Engineer: The target is an Immunity protein 30 domain-containing protein from Bacillales: MEEWDYNELREYVCEVFTDSVDDGLNSLQAGGRCLYEFANVIEEGETERSVFYLSLLELQLKNGMISSRVYDVAKNIIDNFAVEQYASELNSEEILDLMELVNLLKNNILKIEACIIGE

The starting antibody Fv, numbered sequentially along each chain, is: VH: QVQLVESGGGVVQPGRSLRLSCAASGFRLRFYKMHWVRQAPGKGLEWVAVMKVKGGSTDYVDSVKGRFTISRDNSKNTLYLQMNRLRAEDTAVYYCARLPPNLAWLSGVGDFTKKDVWGQGTTVTVSS VL: DIQMTQSPSSLSASVGDRVTITCRASQGIGERLGWYQQKPGKAPKRLIYAASNLVSGVPSRFSGSGSGTEFTLTISSVQPEDFVTYYCLQDYKNPWTFGGGTKVEIK

Predicted starting complex, target first:
Amino acid sequence: MEEWDYNELREYVCEVFTDSVDDGLNSLQAGGRCLYEFANVIEEGETERSVFYLSLLELQLKNGMISSRVYDVAKNIIDNFAVEQYASELNSEEILDLMELVNLLKNNILKIEACIIGE
Amino acid sequence: QVQLVESGGGVVQPGRSLRLSCAASGFRLRFYKMHWVRQAPGKGLEWVAVMKVKGGSTDYVDSVKGRFTISRDNSKNTLYLQMNRLRAEDTAVYYCARLPPNLAWLSGVGDFTKKDVWGQGTTVTVSS
Amino acid sequence: DIQMTQSPSSLSASVGDRVTITCRASQGIGERLGWYQQKPGKAPKRLIYAASNLVSGVPSRFSGSGSGTEFTLTISSVQPEDFVTYYCLQDYKNPWTFGGGTKVEIK
């Protein structure tokens, strides 16, 4: 039986994004690379999808340019966030880490919206 | 460099077993849906099995269900196909592959569409 | 299971000809269809994803169309390297299924 580690997923999303930026892609292009590379993860389930999009929104925020696609999906996840949705798949540490990420993004929503690039 | 390399093929008698290996490099296997695809001599392509991203989620073509088991070892970054009770009809070249999904929305994320990753194939011959 | 009926099974063409290959699905699959090229002794190579999207680095003479149950691969002007075998693949539902293949032969 194979165990799934959602913190490792967040780490790998960060790795792919950071490597893309180091290769000369801007934040929008790096986000597109992540959407392509993690397309199968996004299809696997709602928990995987949520962890991916929230992580990517944070990375794009830190790089100052946020795609409208990532914002729209992540915002919906933030607005509808309930710990109960994740309790069957995340351990207590992972839940706390996810809650912390959601709260960080909520507290920065005005900054996030200022960084959205519509094109 | 993203690469897949199969091994473990050979000539075996009907009813015997083989385990195929697929070593991945340049990417973390655990975060991708992985497939086995086979091709009998002079015939077309046949999808055999998938290991989904989340463990325990596998699926198979009907002709191999109950006989073949796909698995992976994330510490070795290696995919496996355990093939039991082999039949003459299992004779084929076996490919492992990383296959991005055919999703229309992927065209909207820019021009970063990547090619599939396929191994070179390993040959299994089941004959008496 | 979804059956993929690919036609023709073979065809002959001259360099510069327009080639059309068709796949029909036994039920609706939306746009969940890829087109593959396979050279003898080599692994397949995807040319088209999601029915109509050209994979990066594939020559623009290749194009795909269709949705639902009817899909077409077109080569607008066949080149010497294109005389190989082509397959469609649906990934809408497991088990994934390939079409039977189309061998494009030089006339």

Analyst: All structures and effects on binding here are computational predictions, not measurements.

Engineer: What do heavy-chain tyrosine 32 to tryptophan and phenylalanine 112 to leucine do to binding?

Analyst: Predicted binding becomes much weaker. In the starting design, Tyr32 hydrogen-bonds to target Tyr12 and Glu37, while Phe112 rests against target Gln29 and Gly32. Tryptophan lacks the hydroxyl and leucine the ring, but the variant cannot be placed reliably, so either could be responsible.

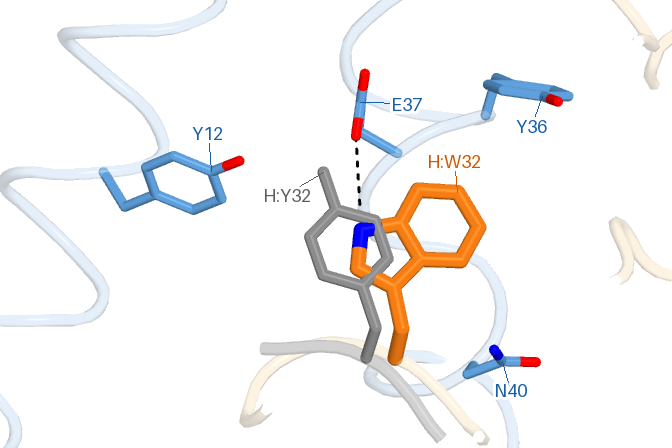
Heavy-chain tyrosine 32 to tryptophan near target Tyr12 and Glu37, with the old side chain gray, the new one orange and target residues blue. The close-ups each come from a single predicted structure, whose polar contacts are dashed; a bond that most other predictions lack is treated as absent in the text.

Engineer: Are heavy-chain valine 53 to isoleucine and proline 101 to tyrosine favourable or unfavourable?

Analyst: Strongly unfavourable, by prediction. Val53 sits against target Trp4 and Glu44, and Pro101 against target Ala39. Both swaps add bulk, and losing proline may loosen CDR-H3, though there is no dependable pose to check this against.

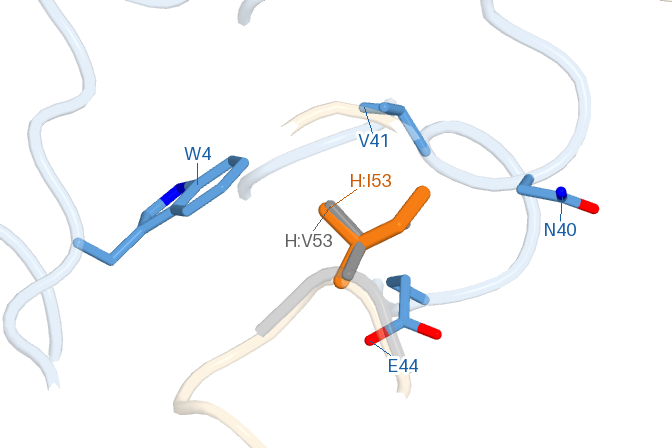
Heavy-chain valine 53 to isoleucine, overlaid on the earlier pose near target Trp4 and Glu44.

Engineer: Would heavy-chain arginine 28 to histidine, valine 53 to histidine and lysine 115 to isoleucine be a gain or a loss?

Analyst: A large predicted loss. Arg28 forms salt bridges with target Glu8 and Glu15, which mostly neutral histidine is unlikely to match. Position 53 becomes larger and more polar, while Lys115 has no lasting contact to lose. The variant's placement is uncertain, and the cause stays open.

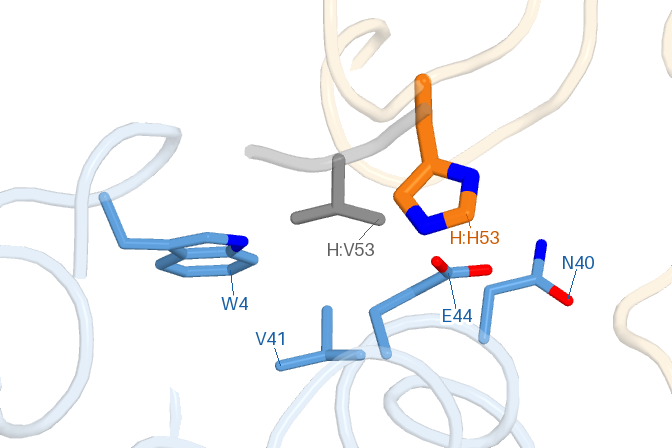
Heavy-chain valine 53 to histidine near target Trp4, Asn40, Val41 and Glu44.

Engineer: Is heavy-chain leucine 103 to lysine a help or a hindrance?

Analyst: A predicted hindrance. Leu103, in CDR-H3, lies against target Glu43. Lysine could in principle pair with that acid, but no trustworthy pose emerges. Leucine's nonpolar packing may matter more here than an opposite charge.

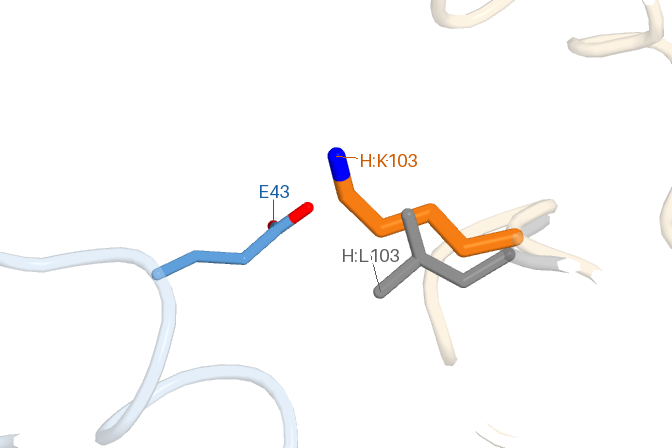
Heavy-chain leucine 103 to lysine, overlaid on the earlier pose beside target Glu43.

Engineer: Does heavy-chain lysine 52 to serine bind more tightly or more loosely?

Analyst: More tightly, as modelled, and it becomes the current lead. Both side chains only graze target Glu44. The gains lie elsewhere: heavy-chain Arg30 forms a salt bridge with target Glu2, Lys54 meets target Trp4, and Trp105 meets target Ile42. A smaller residue in CDR-H2 may let the loops settle closer.

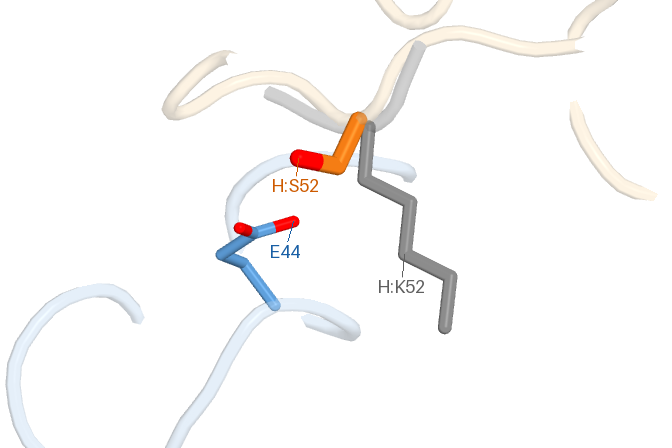
Heavy-chain lysine 52 to serine beside target Glu44.

Engineer: What happens with heavy-chain arginine 30 to lysine and lysine 114 to tyrosine, plus light-chain tyrosine 49 to phenylalanine?

Analyst: Predicted binding increases, and all three join the current lead. Lys30 keeps the salt bridge to target Glu8 but drops the one to Glu2. Where Lys114 only brushed target Tyr36, tyrosine packs against it and Glu37. The light-chain framework's Phe49 newly reaches target Tyr36 too, and heavy-chain Gly108 gains a backbone hydrogen bond to target Arg69. Surrounding that tyrosine with rings plausibly helps, but no swap is isolated.

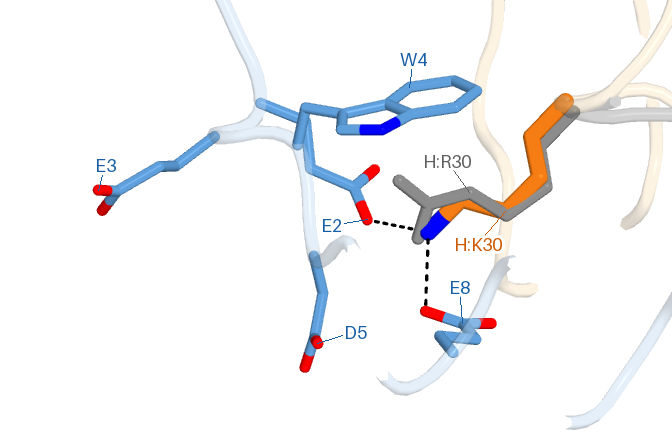
Heavy-chain arginine 30 to lysine near target Glu2, Trp4 and Glu8.

Engineer: What consequence do heavy-chain phenylalanine 31 to leucine and lysine 54 to aspartate have?

Analyst: Predicted binding becomes far weaker, and the pose changes. Phe31 contacts target Trp4, Glu8, Leu9 and Tyr12, whereas leucine misses Leu9. Lys54 hydrogen-bonds to target Tyr6 and pairs with Glu48 and Glu89, acids that should repel aspartate. Asp54 instead pairs with target Arg33, uncomfortably near Glu37.

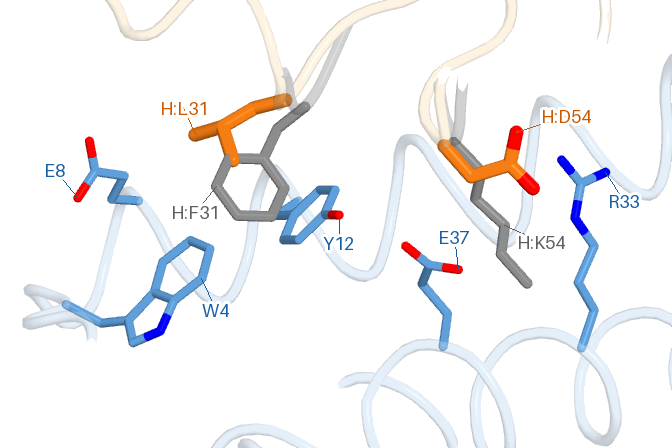
Heavy-chain phenylalanine 31 to leucine and lysine 54 to aspartate near target Trp4, Tyr12 and Arg33, with the old binder overlaid on the new pose.

Engineer: Are heavy-chain glycine 108 to glutamate and tyrosine 114 to lysine favourable?

Analyst: They look neutral in the prediction, so the current lead stays. Glu108 trades a backbone hydrogen bond to target Arg69 for a salt bridge. Lys114 still packs against target Tyr36 and adds a backbone hydrogen bond, but loses Glu37, while heavy-chain Val109 slips off target Tyr36. Gains and losses may cancel.

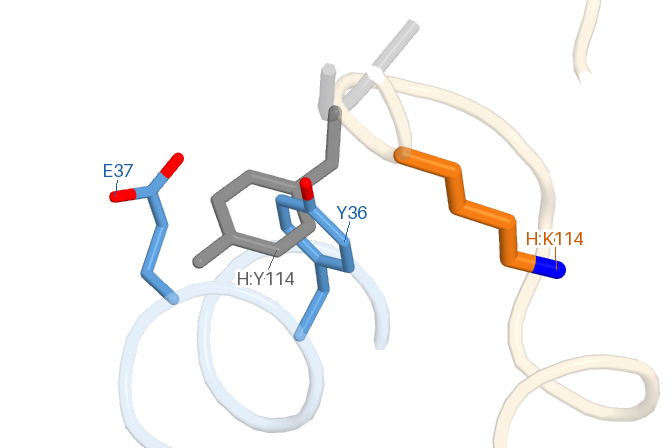
Heavy-chain tyrosine 114 to lysine beside target Tyr36 and Glu37.

Engineer: Are heavy-chain phenylalanine 27 to serine, arginine 28 to methionine and phenylalanine 31 to tyrosine a gain or a loss?

Analyst: A large computed loss. Position 27 only skims target Tyr12 either way. Met28 holds onto Tyr12 without the salt bridges, and Tyr31 exchanges target Glu8 for Val41. Heavy-chain Tyr32 also loses its packing and hydrogen bond with target Tyr12, suggesting a wider disturbance of CDR-H1.

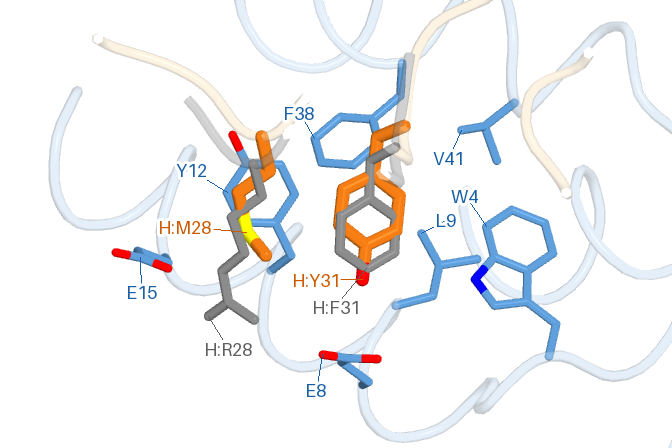
Heavy-chain phenylalanine 31 to tyrosine and arginine 28 to methionine near target Trp4, Glu8, Tyr12 and Glu15.

Engineer: What is your verdict on heavy-chain phenylalanine 31 to methionine and tyrosine 32 to histidine?

Analyst: A major hindrance, as modelled. Met31 leaves target Glu8 and Leu9 for Phe38 and Val41. His32 keeps the hydrogen bond to target Glu37 but no longer reaches Tyr12, and heavy-chain Val53 and Lys54 both lose target Trp4. The original rings seem to fit these helices better.

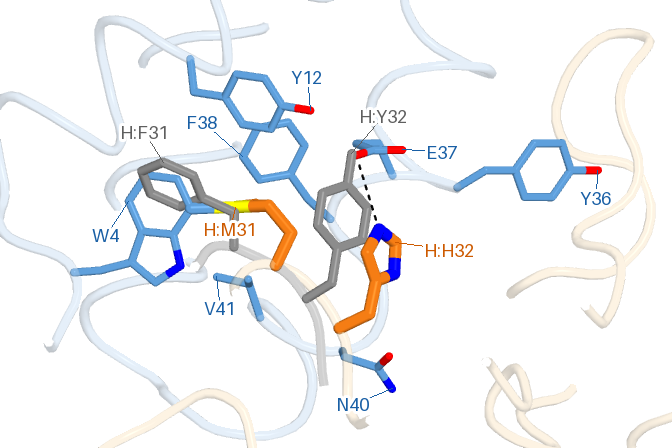
Heavy-chain phenylalanine 31 to methionine and tyrosine 32 to histidine near target Trp4, Tyr12 and Glu37.

Engineer: Against the current lead, is the variant with heavy-chain lysine 54 to threonine and tryptophan 105 to asparagine tighter or looser?

Analyst: Much looser by prediction, and differently posed. Thr54 gives up lysine's salt bridges and lands on target Val16 and Glu37. Trp105 covers target Leu35 and Ile42, while small, polar asparagine merely grazes target Lys62. A charged anchor and a hydrophobic one disappear together.

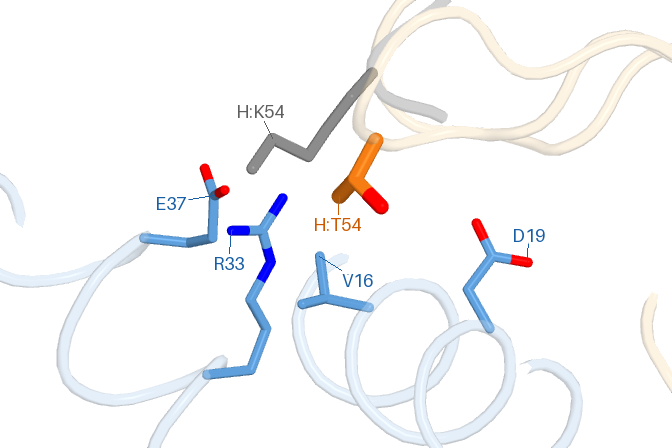
Heavy-chain lysine 54 to threonine near target Val16 and Glu37, with the old binder overlaid on the new pose.

Engineer: Suppose the swaps are heavy-chain phenylalanine 31 to isoleucine and tyrosine 114 to proline. What happens?

Analyst: Predicted binding decreases. Ile31 loses target Glu8 and Leu9 while picking up Phe38, and Pro114 keeps target Tyr36 but not Glu37. Heavy-chain Arg28 and Tyr32 lose their hydrogen bonds to target Tyr12. A branched side chain may support CDR-H1 less well than a flat ring, though proline could contribute.

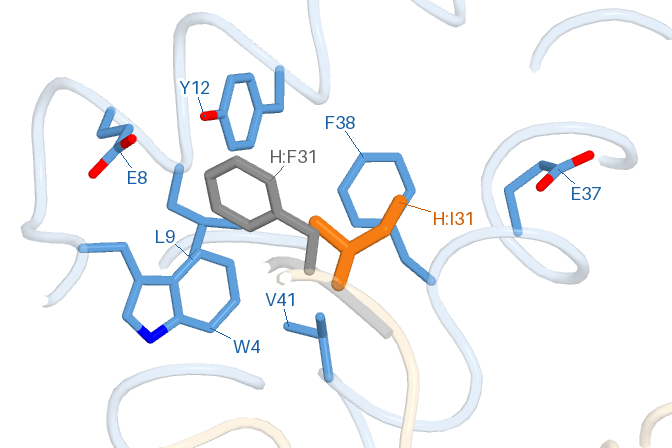
Heavy-chain phenylalanine 31 to isoleucine near target Trp4, Leu9, Tyr12 and Phe38.

Engineer: What does heavy-chain threonine 113 to aspartate do?

Analyst: Predicted binding is essentially unchanged, so the swap is not kept. Neighbouring Phe112 picks up target Gln29, but position 113 makes no consistent contact either way, which probably explains why it tolerates the charge.

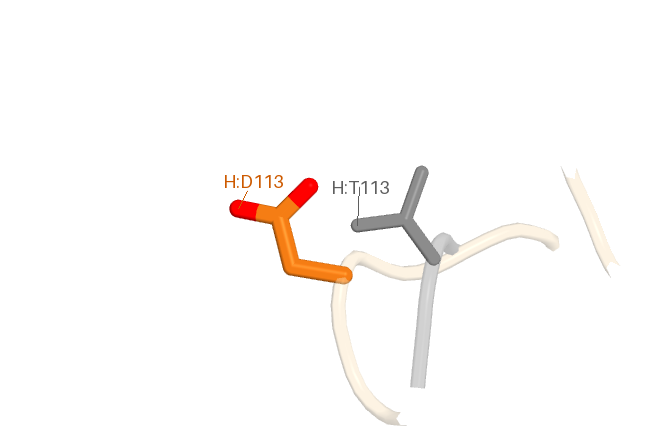
Heavy-chain threonine 113 to aspartate, with no target residue close enough to draw.

Engineer: Are heavy-chain arginine 28 to phenylalanine, glycine 55 to serine and valine 109 to threonine favourable or unfavourable?

Analyst: Unfavourable, as computed. Phe28 retains only the packing on target Tyr12, and Ser55 makes a faint new contact with target Met1. Thr109 keeps target Gly32 and Leu35 but loses Tyr36 and Arg69. A hydroxyl may suit that largely nonpolar patch poorly, although the effects cannot be separated.

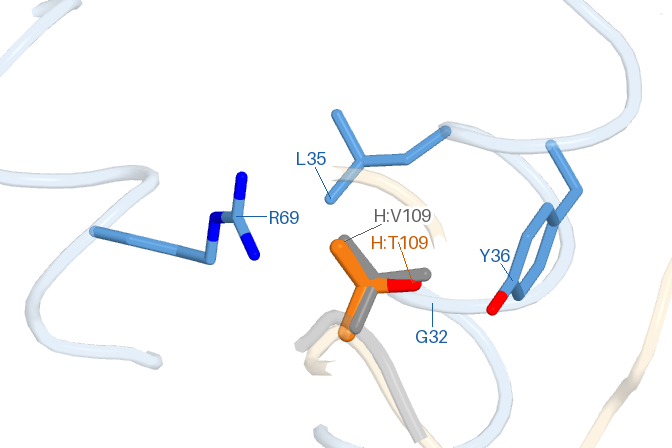
Heavy-chain valine 109 to threonine near target Gly32, Leu35, Tyr36 and Arg69.

Engineer: Would heavy-chain lysine 30 to arginine, lysine 54 to isoleucine and glycine 108 to threonine be a gain or a loss?

Analyst: A large predicted loss, with an altered pose. Arg30 loses target Glu8, Ile54 moves to target Val16, Asp19 and Arg33, and Thr108 hydrogen-bonds to target Lys62 instead of Arg69. Arginine 30 is compatible with the original pose, and all three replacements of Lys54 accompany a shift, so that lysine is the likelier cause.

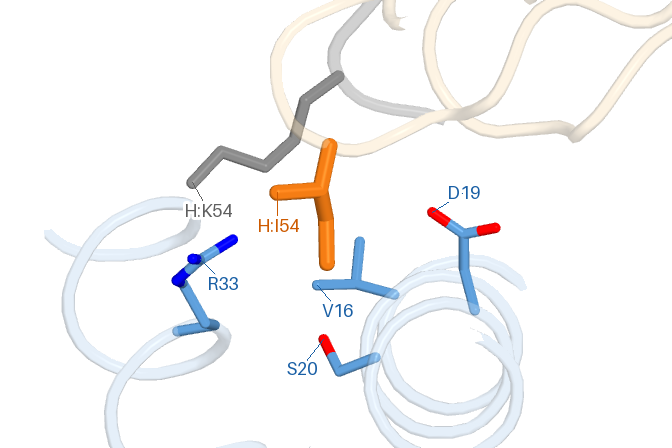
Heavy-chain lysine 54 to isoleucine near target Val16, Asp19 and Arg33, with the old binder overlaid on the new pose.

Engineer: Do heavy-chain arginine 28 to proline and proline 100 to valine help or hinder?

Analyst: They are predicted to help, and both enter the current lead. Pro28 keeps the packing on target Tyr12 while giving up a backbone hydrogen bond and both salt bridges, so those appear dispensable. Position 100 has no persistent contact before or after. Heavy-chain Trp105 gains a hydrogen bond to target Glu43, but Lys54 loses target Glu89. The contacts don't explain the gain; loop shape might.

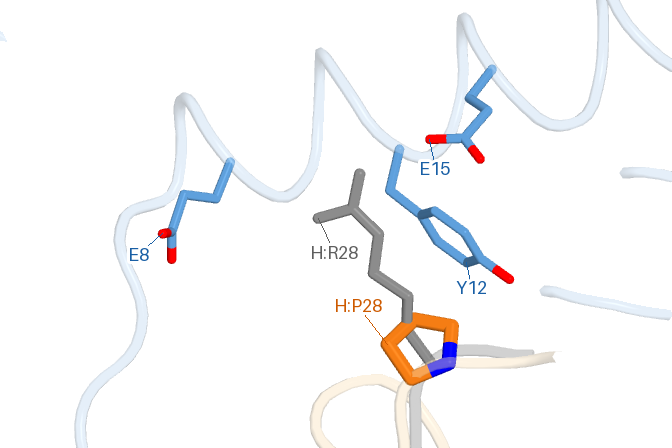
Heavy-chain arginine 28 to proline near target Glu8, Tyr12 and Glu15.

Engineer: Is heavy-chain glycine 55 to asparagine tighter or looser than the current lead?

Analyst: Neither; predicted affinity is about the same, and glycine stays. It makes no regular contact, and asparagine only brushes target Met1 and Glu2, probably too peripheral to matter.

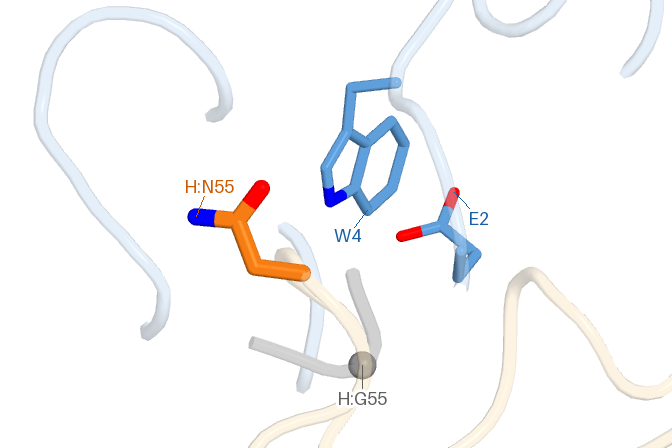
Heavy-chain glycine 55 to asparagine near target Glu2 and Trp4.

Engineer: Which design comes out best overall?

Analyst: The one carrying heavy-chain Pro28, Lys30, Ser52, Val100 and Tyr114 with light-chain Phe49. It has a confidently modelled interface and far better predicted binding than the start: VH: QVQLVESGGGVVQPGRSLRLSCAASGFPLKFYKMHWVRQAPGKGLEWVAVMSVKGGSTDYVDSVKGRFTISRDNSKNTLYLQMNRLRAEDTAVYYCARLVPNLAWLSGVGDFTYKDVWGQGTTVTVSS VL: DIQMTQSPSSLSASVGDRVTITCRASQGIGERLGWYQQKPGKAPKRLIFAASNLVSGVPSRFSGSGSGTEFTLTISSVQPEDFVTYYCLQDYKNPWTFGGGTKVEIK

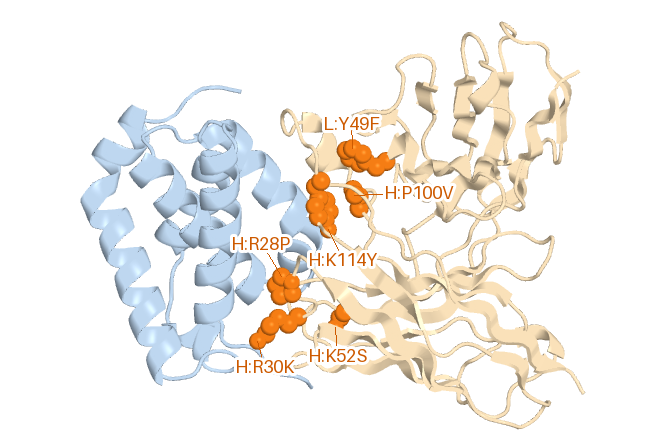
The final complex, with the target pale blue, the binder pale orange and side chains that differ from the start as orange spheres.

Engineer: What does this target want from a binder?

Analyst: The predictions favour aromatic and nonpolar packing, bordered by positive charges. On the heavy chain, Phe31 fits against target Trp4, Leu9 and Tyr12, Tyr32 hydrogen-bonds to target Tyr12 and Glu37, and compact Val53 sits on target Trp4, Asn40 and Val41. Heavy-chain Lys30 pairs with target Glu8, and Lys54 with target Glu48.

In CDR-H3, they favour hydrophobic Trp105, Leu106 and Val109 over the target helix bearing Leu35, Tyr36 and Ala39, with Leu103 against target Glu43. Heavy-chain Phe112 and Tyr114 join light-chain Phe49 around target Tyr36. Small serine is preferred to lysine at heavy-chain 52, while 55 and 113 tolerate asparagine and aspartate respectively.

They argue against replacing heavy-chain Phe31, Tyr32 or Lys54, or enlarging Val53, although that evidence comes from combined swaps. Nor do they reward every opposite charge: lysine at heavy-chain 103 fares worse, and the best design does without Arg28's salt bridges.